Minibinder design against TsaE

The target is tRNA threonylcarbamoyladenosine biosynthesis protein TsaE from Planctomycetaceae bacterium.

Target sequence: MLSSRRPPSFFLGKPVTTWSYNADSQTQTHRLGHSLGHFADTGLVVAISGELGAGKTLFVRGVVDGLGGSPRDVSSPTFVLLQHYEARLPIHHADAYRLRSENEFLDLGTDEWLGHGITLIEWADRISGCLPANHLHLRITVTGETSRQLQFTANGTETVKLVDRLAEHFQPISDRRQ

Starting minibinder sequence: MTPTEKVKKGYREGIEWEIEKFEKKMSKASSPKRREKIRKWFLKQLKYLYRYFKIMMRHAREEEARIASGGSSQ

Predicted structure:
Amino acid sequence: MLSSRRPPSFFLGKPVTTWSYNADSQTQTHRLGHSLGHFADTGLVVAISGELGAGKTLFVRGVVDGLGGSPRDVSSPTFVLLQHYEARLPIHHADAYRLRSENEFLDLGTDEWLGHGITLIEWADRISGCLPANHLHLRITVTGETSRQLQFTANGTETVKLVDRLAEHFQPISDRRQ
Amino acid sequence: MTPTEKVKKGYREGIEWEIEKFEKKMSKASSPKRREKIRKWFLKQLKYLYRYFKIMMRHAREEEARIASGGSSQ
């Protein structure tokens, strides 16, 4: 039986891979974020795209929970562009929806926080040129009332390793004897 | 409300929201170390909110200037 995960490829000399997960519920979306947060190391940048209501903030809430922070502190940052959460690693949560340029994103002080702990950016398409080469991209697509497809594109060695750990963690439980 | 008045209102509301979060965290804090961490966190939140406010004020001022000049894009 072939694995559902493709082998890594390379772009500009760095490994790239894609992994997709079908979440049937908000709980599964939150659980995926929790596992990412649990496995994360400092320097992780996650660019999150998807339509309004797709579950971007729910996923972020999971990540904060998995890092040992308080998920109740997480809110959609529509009118509060950049938030900082305390956890095992510092977390910066940004929403680029209202920014008009990459320079405005830089004006938020990205040299102080981007890539120094965990960075989670909603609506990151607007600031794609500011993303480091080594980053994780997540696209959330609505596939039903409570179902979503979460597609991860890992750019760079560290993010490929992280996606590998996620994919292994979410292997079907039927393969395990308890 | 003018665009700048709307942005100033949002900023005041943002400050009030950050104060609410700060007070809630402080009410649960029992040690000087935890309280100091909460104070440092709060100062960062205010700093980020102010940077965002400056960006939005620039947007609002540009919009008001465009309206005052007749709004033509041709």

Every structure here is modeled, and every verdict on binding is a prediction drawn from those models, not a measurement.

1. With the starting design as the baseline, what does p.Trp41Gln do in the binder's second helix, where tryptophan hydrogen-bonds to the backbone of target His84? The replacement is predicted to be harmless but no improvement, so it is not kept. Glutamine rests against target His84 and Glu86 and hydrogen-bonds to the latter, while binder Gln45 gains a bond to the backbone of target Leu82. These contacts may offset the lost bond.

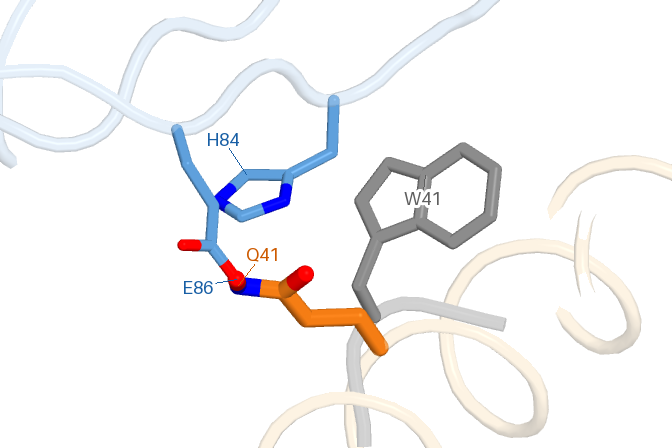
The p.Trp41Gln site, with the old side chain in gray, the new one in orange, and target His84 and Glu86 in blue. Dashes in these pictures mark polar contacts in a single prediction; the text goes by what most predictions agree on, which may be fewer bonds.

2. Binder His59, in the second helix, lies against target Arg100 and Glu104 and hydrogen-bonds to both. How does p.His59Tyr fare? The candidate ranks far worse and is dropped. It cannot be placed reliably on the target, so its contacts are unknown. Possibly the longer tyrosine does not fit where histidine meets these charged side chains.

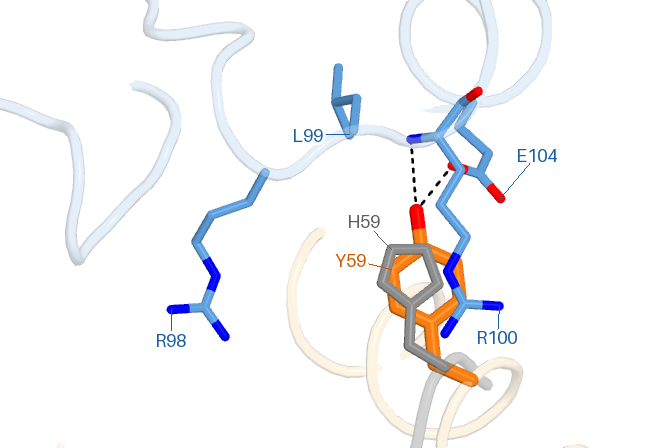
The p.His59Tyr site with target Arg98, Leu99, Arg100 and Glu104.

3. What follows from p.Arg58Pro, at a second-helix arginine that forms salt bridges with target Glu104 and Asp107? The candidate ranks about the same, and the baseline stands. Proline makes no lasting target contact, and other contacts shift, with binder Ile55 trading target Leu99 for Leu81 and Asp107. The salt bridges appear dispensable, and proline's tendency to disrupt helices carries no evident cost here.

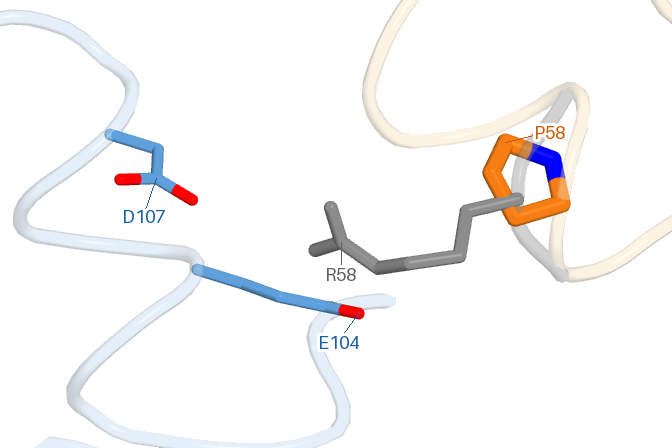
The p.Arg58Pro site with target Glu104 and Asp107.

4. In the binder's first helix, Trp17 leans on target Val80. What is the effect of p.Trp17Tyr? It is predicted to be harmless, with no gain, and is not adopted. Tyrosine only grazes target Gln83, and binder Tyr48 loses its hold on target His92. This suggests that the tryptophan's contact contributes little.

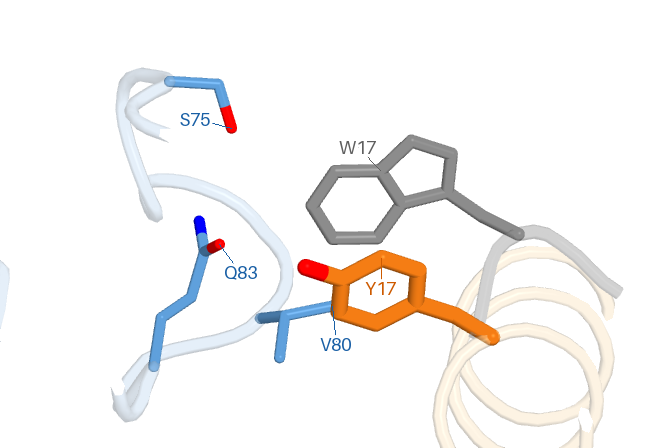
The p.Trp17Tyr site with target Ser75, Val80 and Gln83.

5. Binder Ile55, in the second helix, nestles among target Leu99, Glu104 and Leu108. Where does p.Ile55Asn rank? It ranks far worse than the baseline and is discarded. No dependable bound arrangement emerges. A likely reason is that the two leucines favor a nonpolar partner, whereas an amide would give up water there with few hydrogen bonds in return.

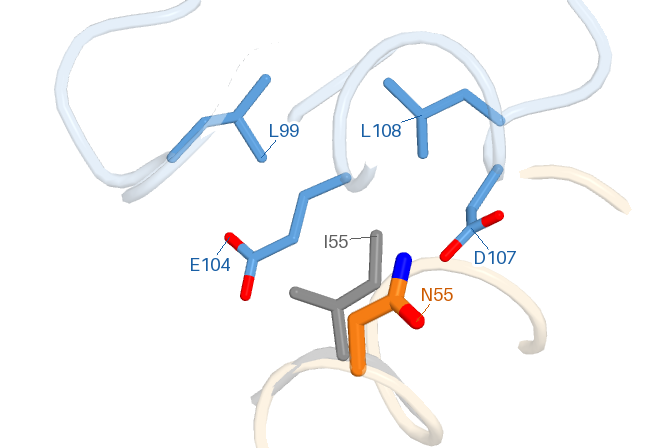
The p.Ile55Asn replacement laid onto the baseline's pose, with target Leu99, Glu104, Asp107 and Leu108.

6. What happens when p.Trp17Met puts a flexible chain in place of the first-helix ring that touches target Val80? The ranking is essentially unchanged, so tryptophan stays. Methionine settles against target Phe79 instead, and binder His59 loses its hydrogen bond to target Arg100. Position 17 seems to accept several large, mostly nonpolar side chains.

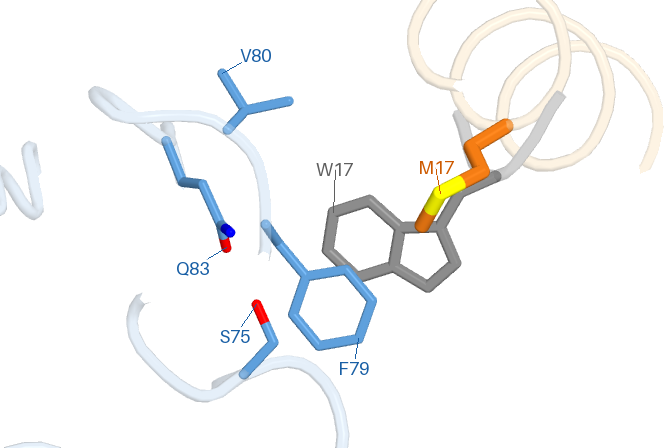
The p.Trp17Met site with target Ser75, Phe79, Val80 and Gln83.

7. Binder Tyr52, in the second helix, sits against the target loop residues Phe79 and Leu81. How does p.Tyr52Met compare? It ranks level with the baseline and is not kept. Methionine touches target Leu81 and Leu82, while a few contacts elsewhere lapse, including the salt bridge from binder Lys25 to target Asp73. Nonpolar contact without a ring is apparently sufficient here.

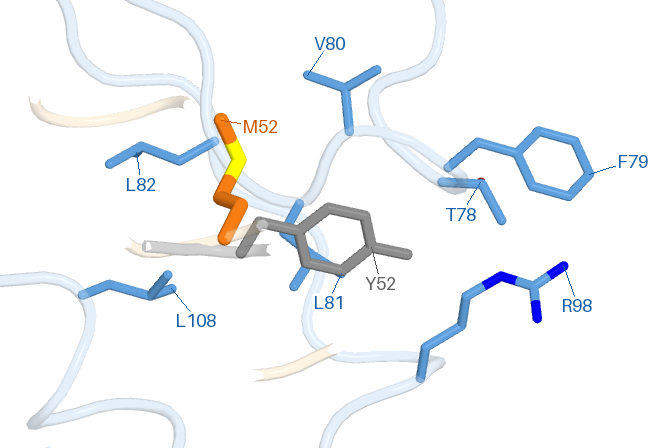
The p.Tyr52Met site with target Thr78, Phe79, Val80, Leu81, Leu82, Arg98 and Leu108.

8. What comes of p.Glu18Met, at a first-helix glutamate that only brushes target Val80? The replacement is predicted to be helpful, and this candidate becomes the baseline. Methionine also just brushes Val80, and binder His59 loses its hydrogen bond to target Arg100, so the contacts do not explain the gain. Removing a charge beside a nonpolar residue may play a part.

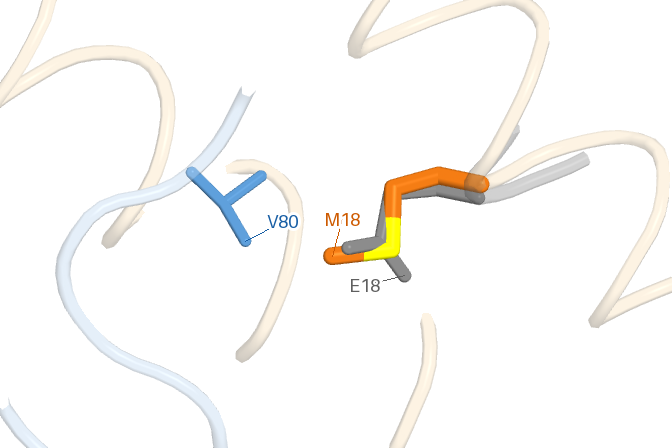
The p.Glu18Met site with target Val80.

9. Binder Glu13, in the first helix, lies against target Phe79. What does the charge reversal p.Glu13Lys do? It is predicted to be harmless but brings no advantage, so glutamate remains. Lysine meets the same ring, and binder His59 regains its bond to target Arg100. The contact probably relies on the carbon stretch that both side chains share, whatever their charge.

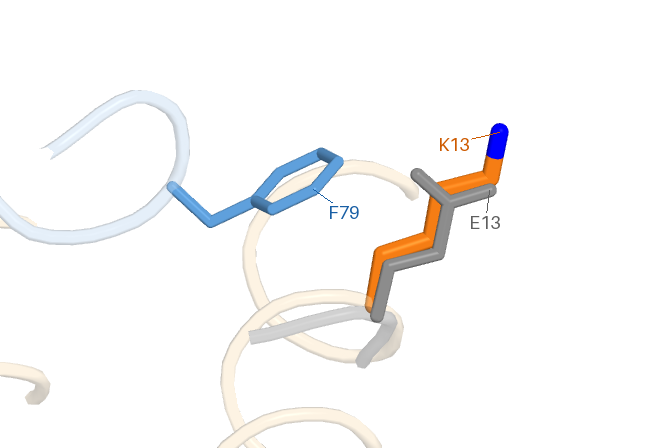
The p.Glu13Lys site with target Phe79.

10. How does the design respond to p.Lys28Gln, at a first-helix lysine with no persistent target contact? The candidate ranks about the same and is set aside. Glutamine likewise finds no regular partner, which suggests that the charge at this position matters little.

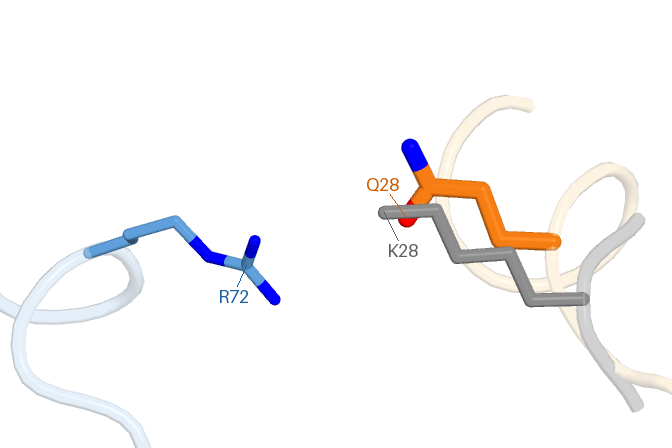
The p.Lys28Gln site with target Arg72.

11. Binder Lys25, in the first helix, forms a salt bridge with target Asp73. What is the result of p.Lys25Tyr? The replacement is predicted to be harmful, and lysine stays. Tyrosine hydrogen-bonds to Asp73, while binder Lys44 comes away from target His84. A neutral hydroxyl may be a poorer partner for the aspartate than a positive charge, or the ring may disturb its neighbors.

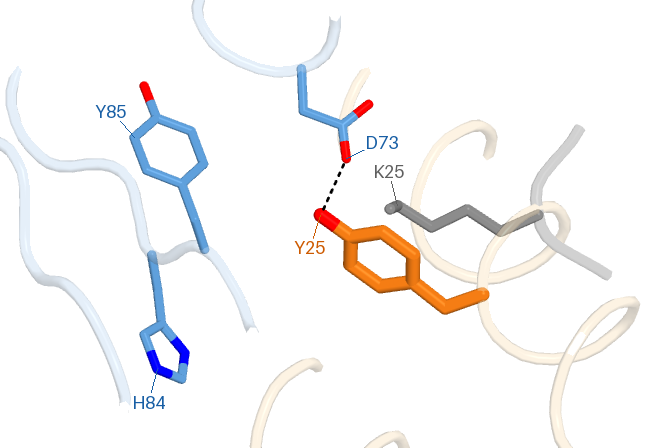
The p.Lys25Tyr site with target Asp73, His84 and Tyr85.

12. In the current baseline, binder His59 rests on target Arg100 and Glu104 and hydrogen-bonds to the glutamate. Where does p.His59Asn leave the design? It ranks worse and is rejected. Asparagine bonds to both residues but lies closely against only Arg100, and binder Tyr48, Ile55 and Arg58 lose contacts with target Trp113, Leu99 and Glu104, respectively. Since tyrosine also fares poorly, the site probably favors histidine's size and shape as well as its polarity.

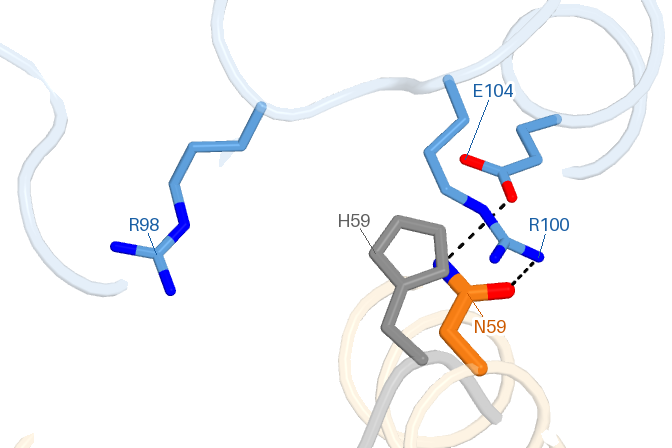
The p.His59Asn site with target Arg98, Arg100 and Glu104.

13. What does p.Tyr52Trp do in the second helix, where the tyrosine now contacts target Val80 and Leu81? It is predicted to be harmful, so the baseline holds. Tryptophan touches target Phe79, Val80 and Leu81 and hydrogen-bonds to the Phe79 backbone, but a distant salt bridge between binder Arg34 and target Glu86 disappears. The larger ring may unsettle the overall fit despite its added local contacts.

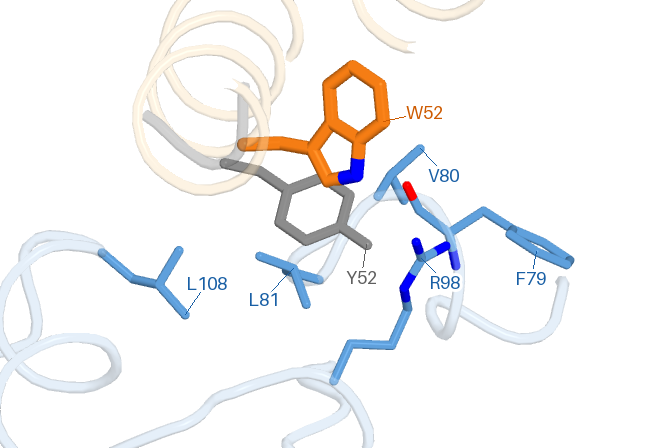
The p.Tyr52Trp site with target Phe79, Val80, Leu81, Arg98 and Leu108.

14. Binder Gly10, in the first helix, scarcely reaches target Phe79. How does p.Gly10Glu fare? The candidate ranks better and becomes the baseline, retaining Met18. Glutamate lies along Phe79 and forms a salt bridge with target Arg98. Binder Val7 and Tyr11 also meet Phe79, and binder Trp17 reaches target Pro77, though binder Leu49 leaves target Val80. The gain plausibly reflects the new charge pair and packing, perhaps with a steadier helix once glycine is gone.

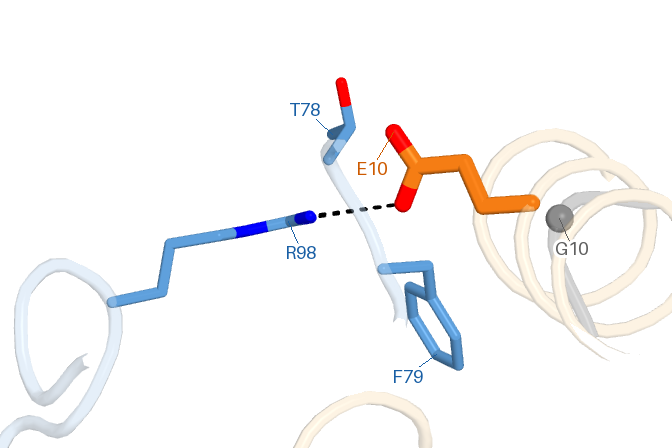
The p.Gly10Glu site with target Thr78, Phe79 and Arg98.

15. What is the effect of p.Met56Leu, at a second-helix methionine that spans target Phe79 and Arg98? The candidate ranks worse and is not carried forward. Leucine keeps only the Arg98 contact, and among other shifts, binder Val7 also parts from Phe79. The shorter, branched side chain probably lacks the reach to help enclose that ring.

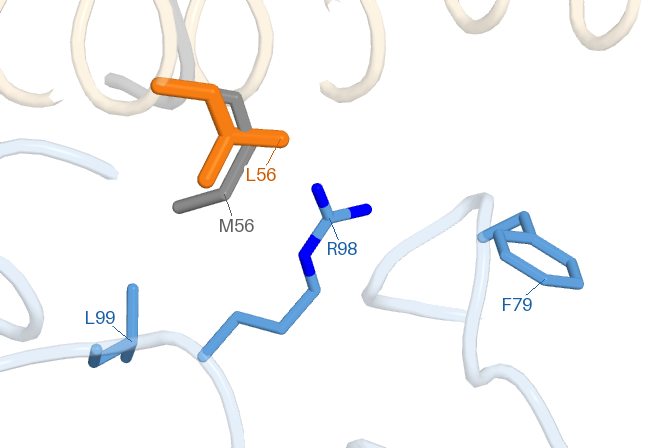
The p.Met56Leu site with target Phe79, Arg98 and Leu99.

16. With Glu10 and Met18 in the binder's first helix, its Trp17 touches target Pro77 and Val80. What does p.Trp17Tyr do in this setting? It is again predicted to be harmless, and the baseline is unchanged. Tyrosine keeps both contacts and adds a hydrogen bond to target Ser75. That bond may merely substitute for one to water, and the position still looks tolerant.

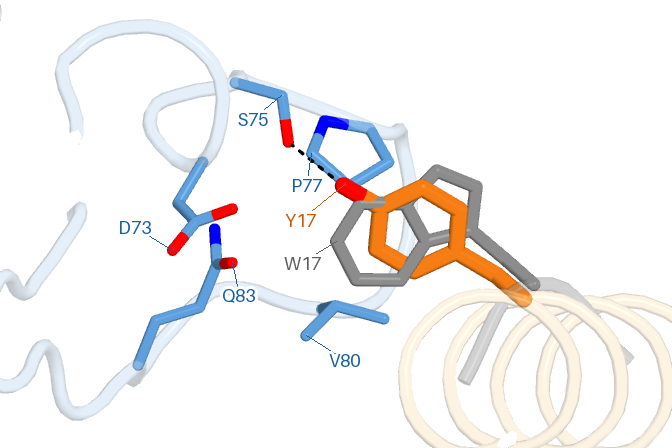
The p.Trp17Tyr site with target Asp73, Ser75, Pro77, Val80 and Gln83.

17. Binder Tyr52 now touches target Phe79, Leu81, Arg98, Leu99 and Leu108 from the second helix. What follows from p.Tyr52Val? The replacement is predicted to be helpful and is kept. Valine contacts only Phe79 and Leu81, while binder Leu49 returns to target Val80 and binder Lys21 hydrogen-bonds to target Gln83. With methionine neutral and tryptophan harmful on earlier baselines, a compact nonpolar residue may let the helices seat better against the target loop.

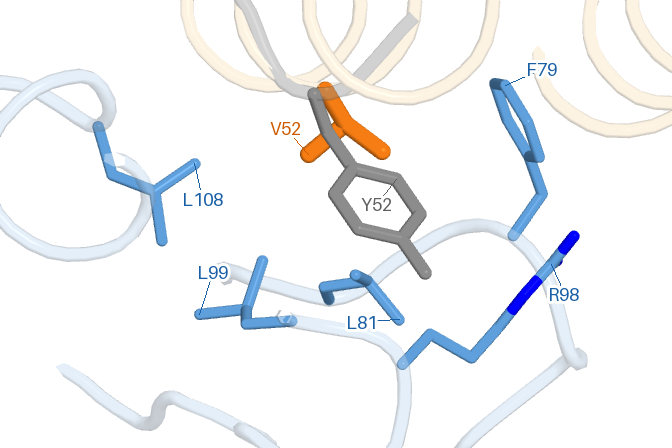
The p.Tyr52Val site with target Phe79, Leu81, Arg98, Leu99 and Leu108.

The best design carries p.Gly10Glu, p.Glu18Met and p.Tyr52Val. It ranks far better than the starting design, and its interface is predicted with confidence.

Final sequence: MTPTEKVKKEYREGIEWMIEKFEKKMSKASSPKRREKIRKWFLKQLKYLYRVFKIMMRHAREEEARIASGGSSQ

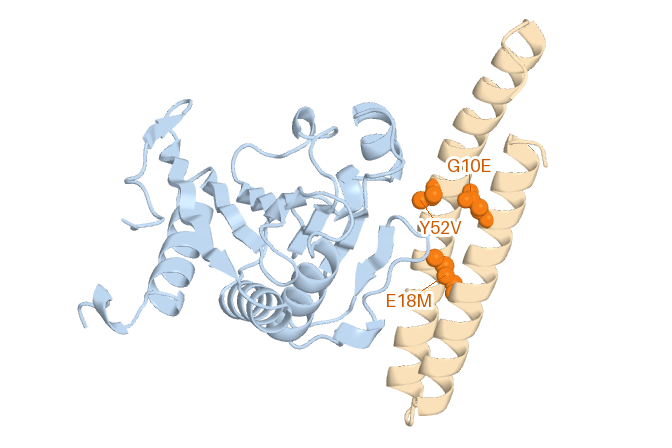
The whole final complex, with the target in pale blue, the binder in pale orange and the side chains that differ from the start as orange spheres.

The predictions favor a binder that fits nonpolar surface around the target loop from Phe79 to Leu81. Binder Val7, Glu10, Tyr11, Leu49, Val52, Phe53 and Met56 gather around target Phe79, and binder Trp17 and Met18 cover target Val80. Among the residues tried, the preferred ones are a compact valine at binder position 52, a long, flexible methionine at 56, methionine over glutamate at 18, and a glutamate at 10 that pairs with target Arg98.

Beyond that loop, they favor nonpolar Ile55 on the binder against target Leu99 and Leu108, the small polar ring of His59 against target Arg100 and Glu104, and positively charged Lys25 opposite target Asp73. Binder Gln45 and Tyr48 also engage the region around target His84, and binder Lys47 and Arg51 pair with target Glu112, although no candidate tests those positions.

The models argue most strongly against asparagine at binder position 55 and tyrosine at 59, and also against asparagine at 59, tryptophan at 52, leucine at 56 and tyrosine at 25. Positions 13, 17, 28, 41 and 58 tolerate the replacements tried. Across this site, predicted binding appears to depend more on how well a side chain fits than on how many target residues it touches.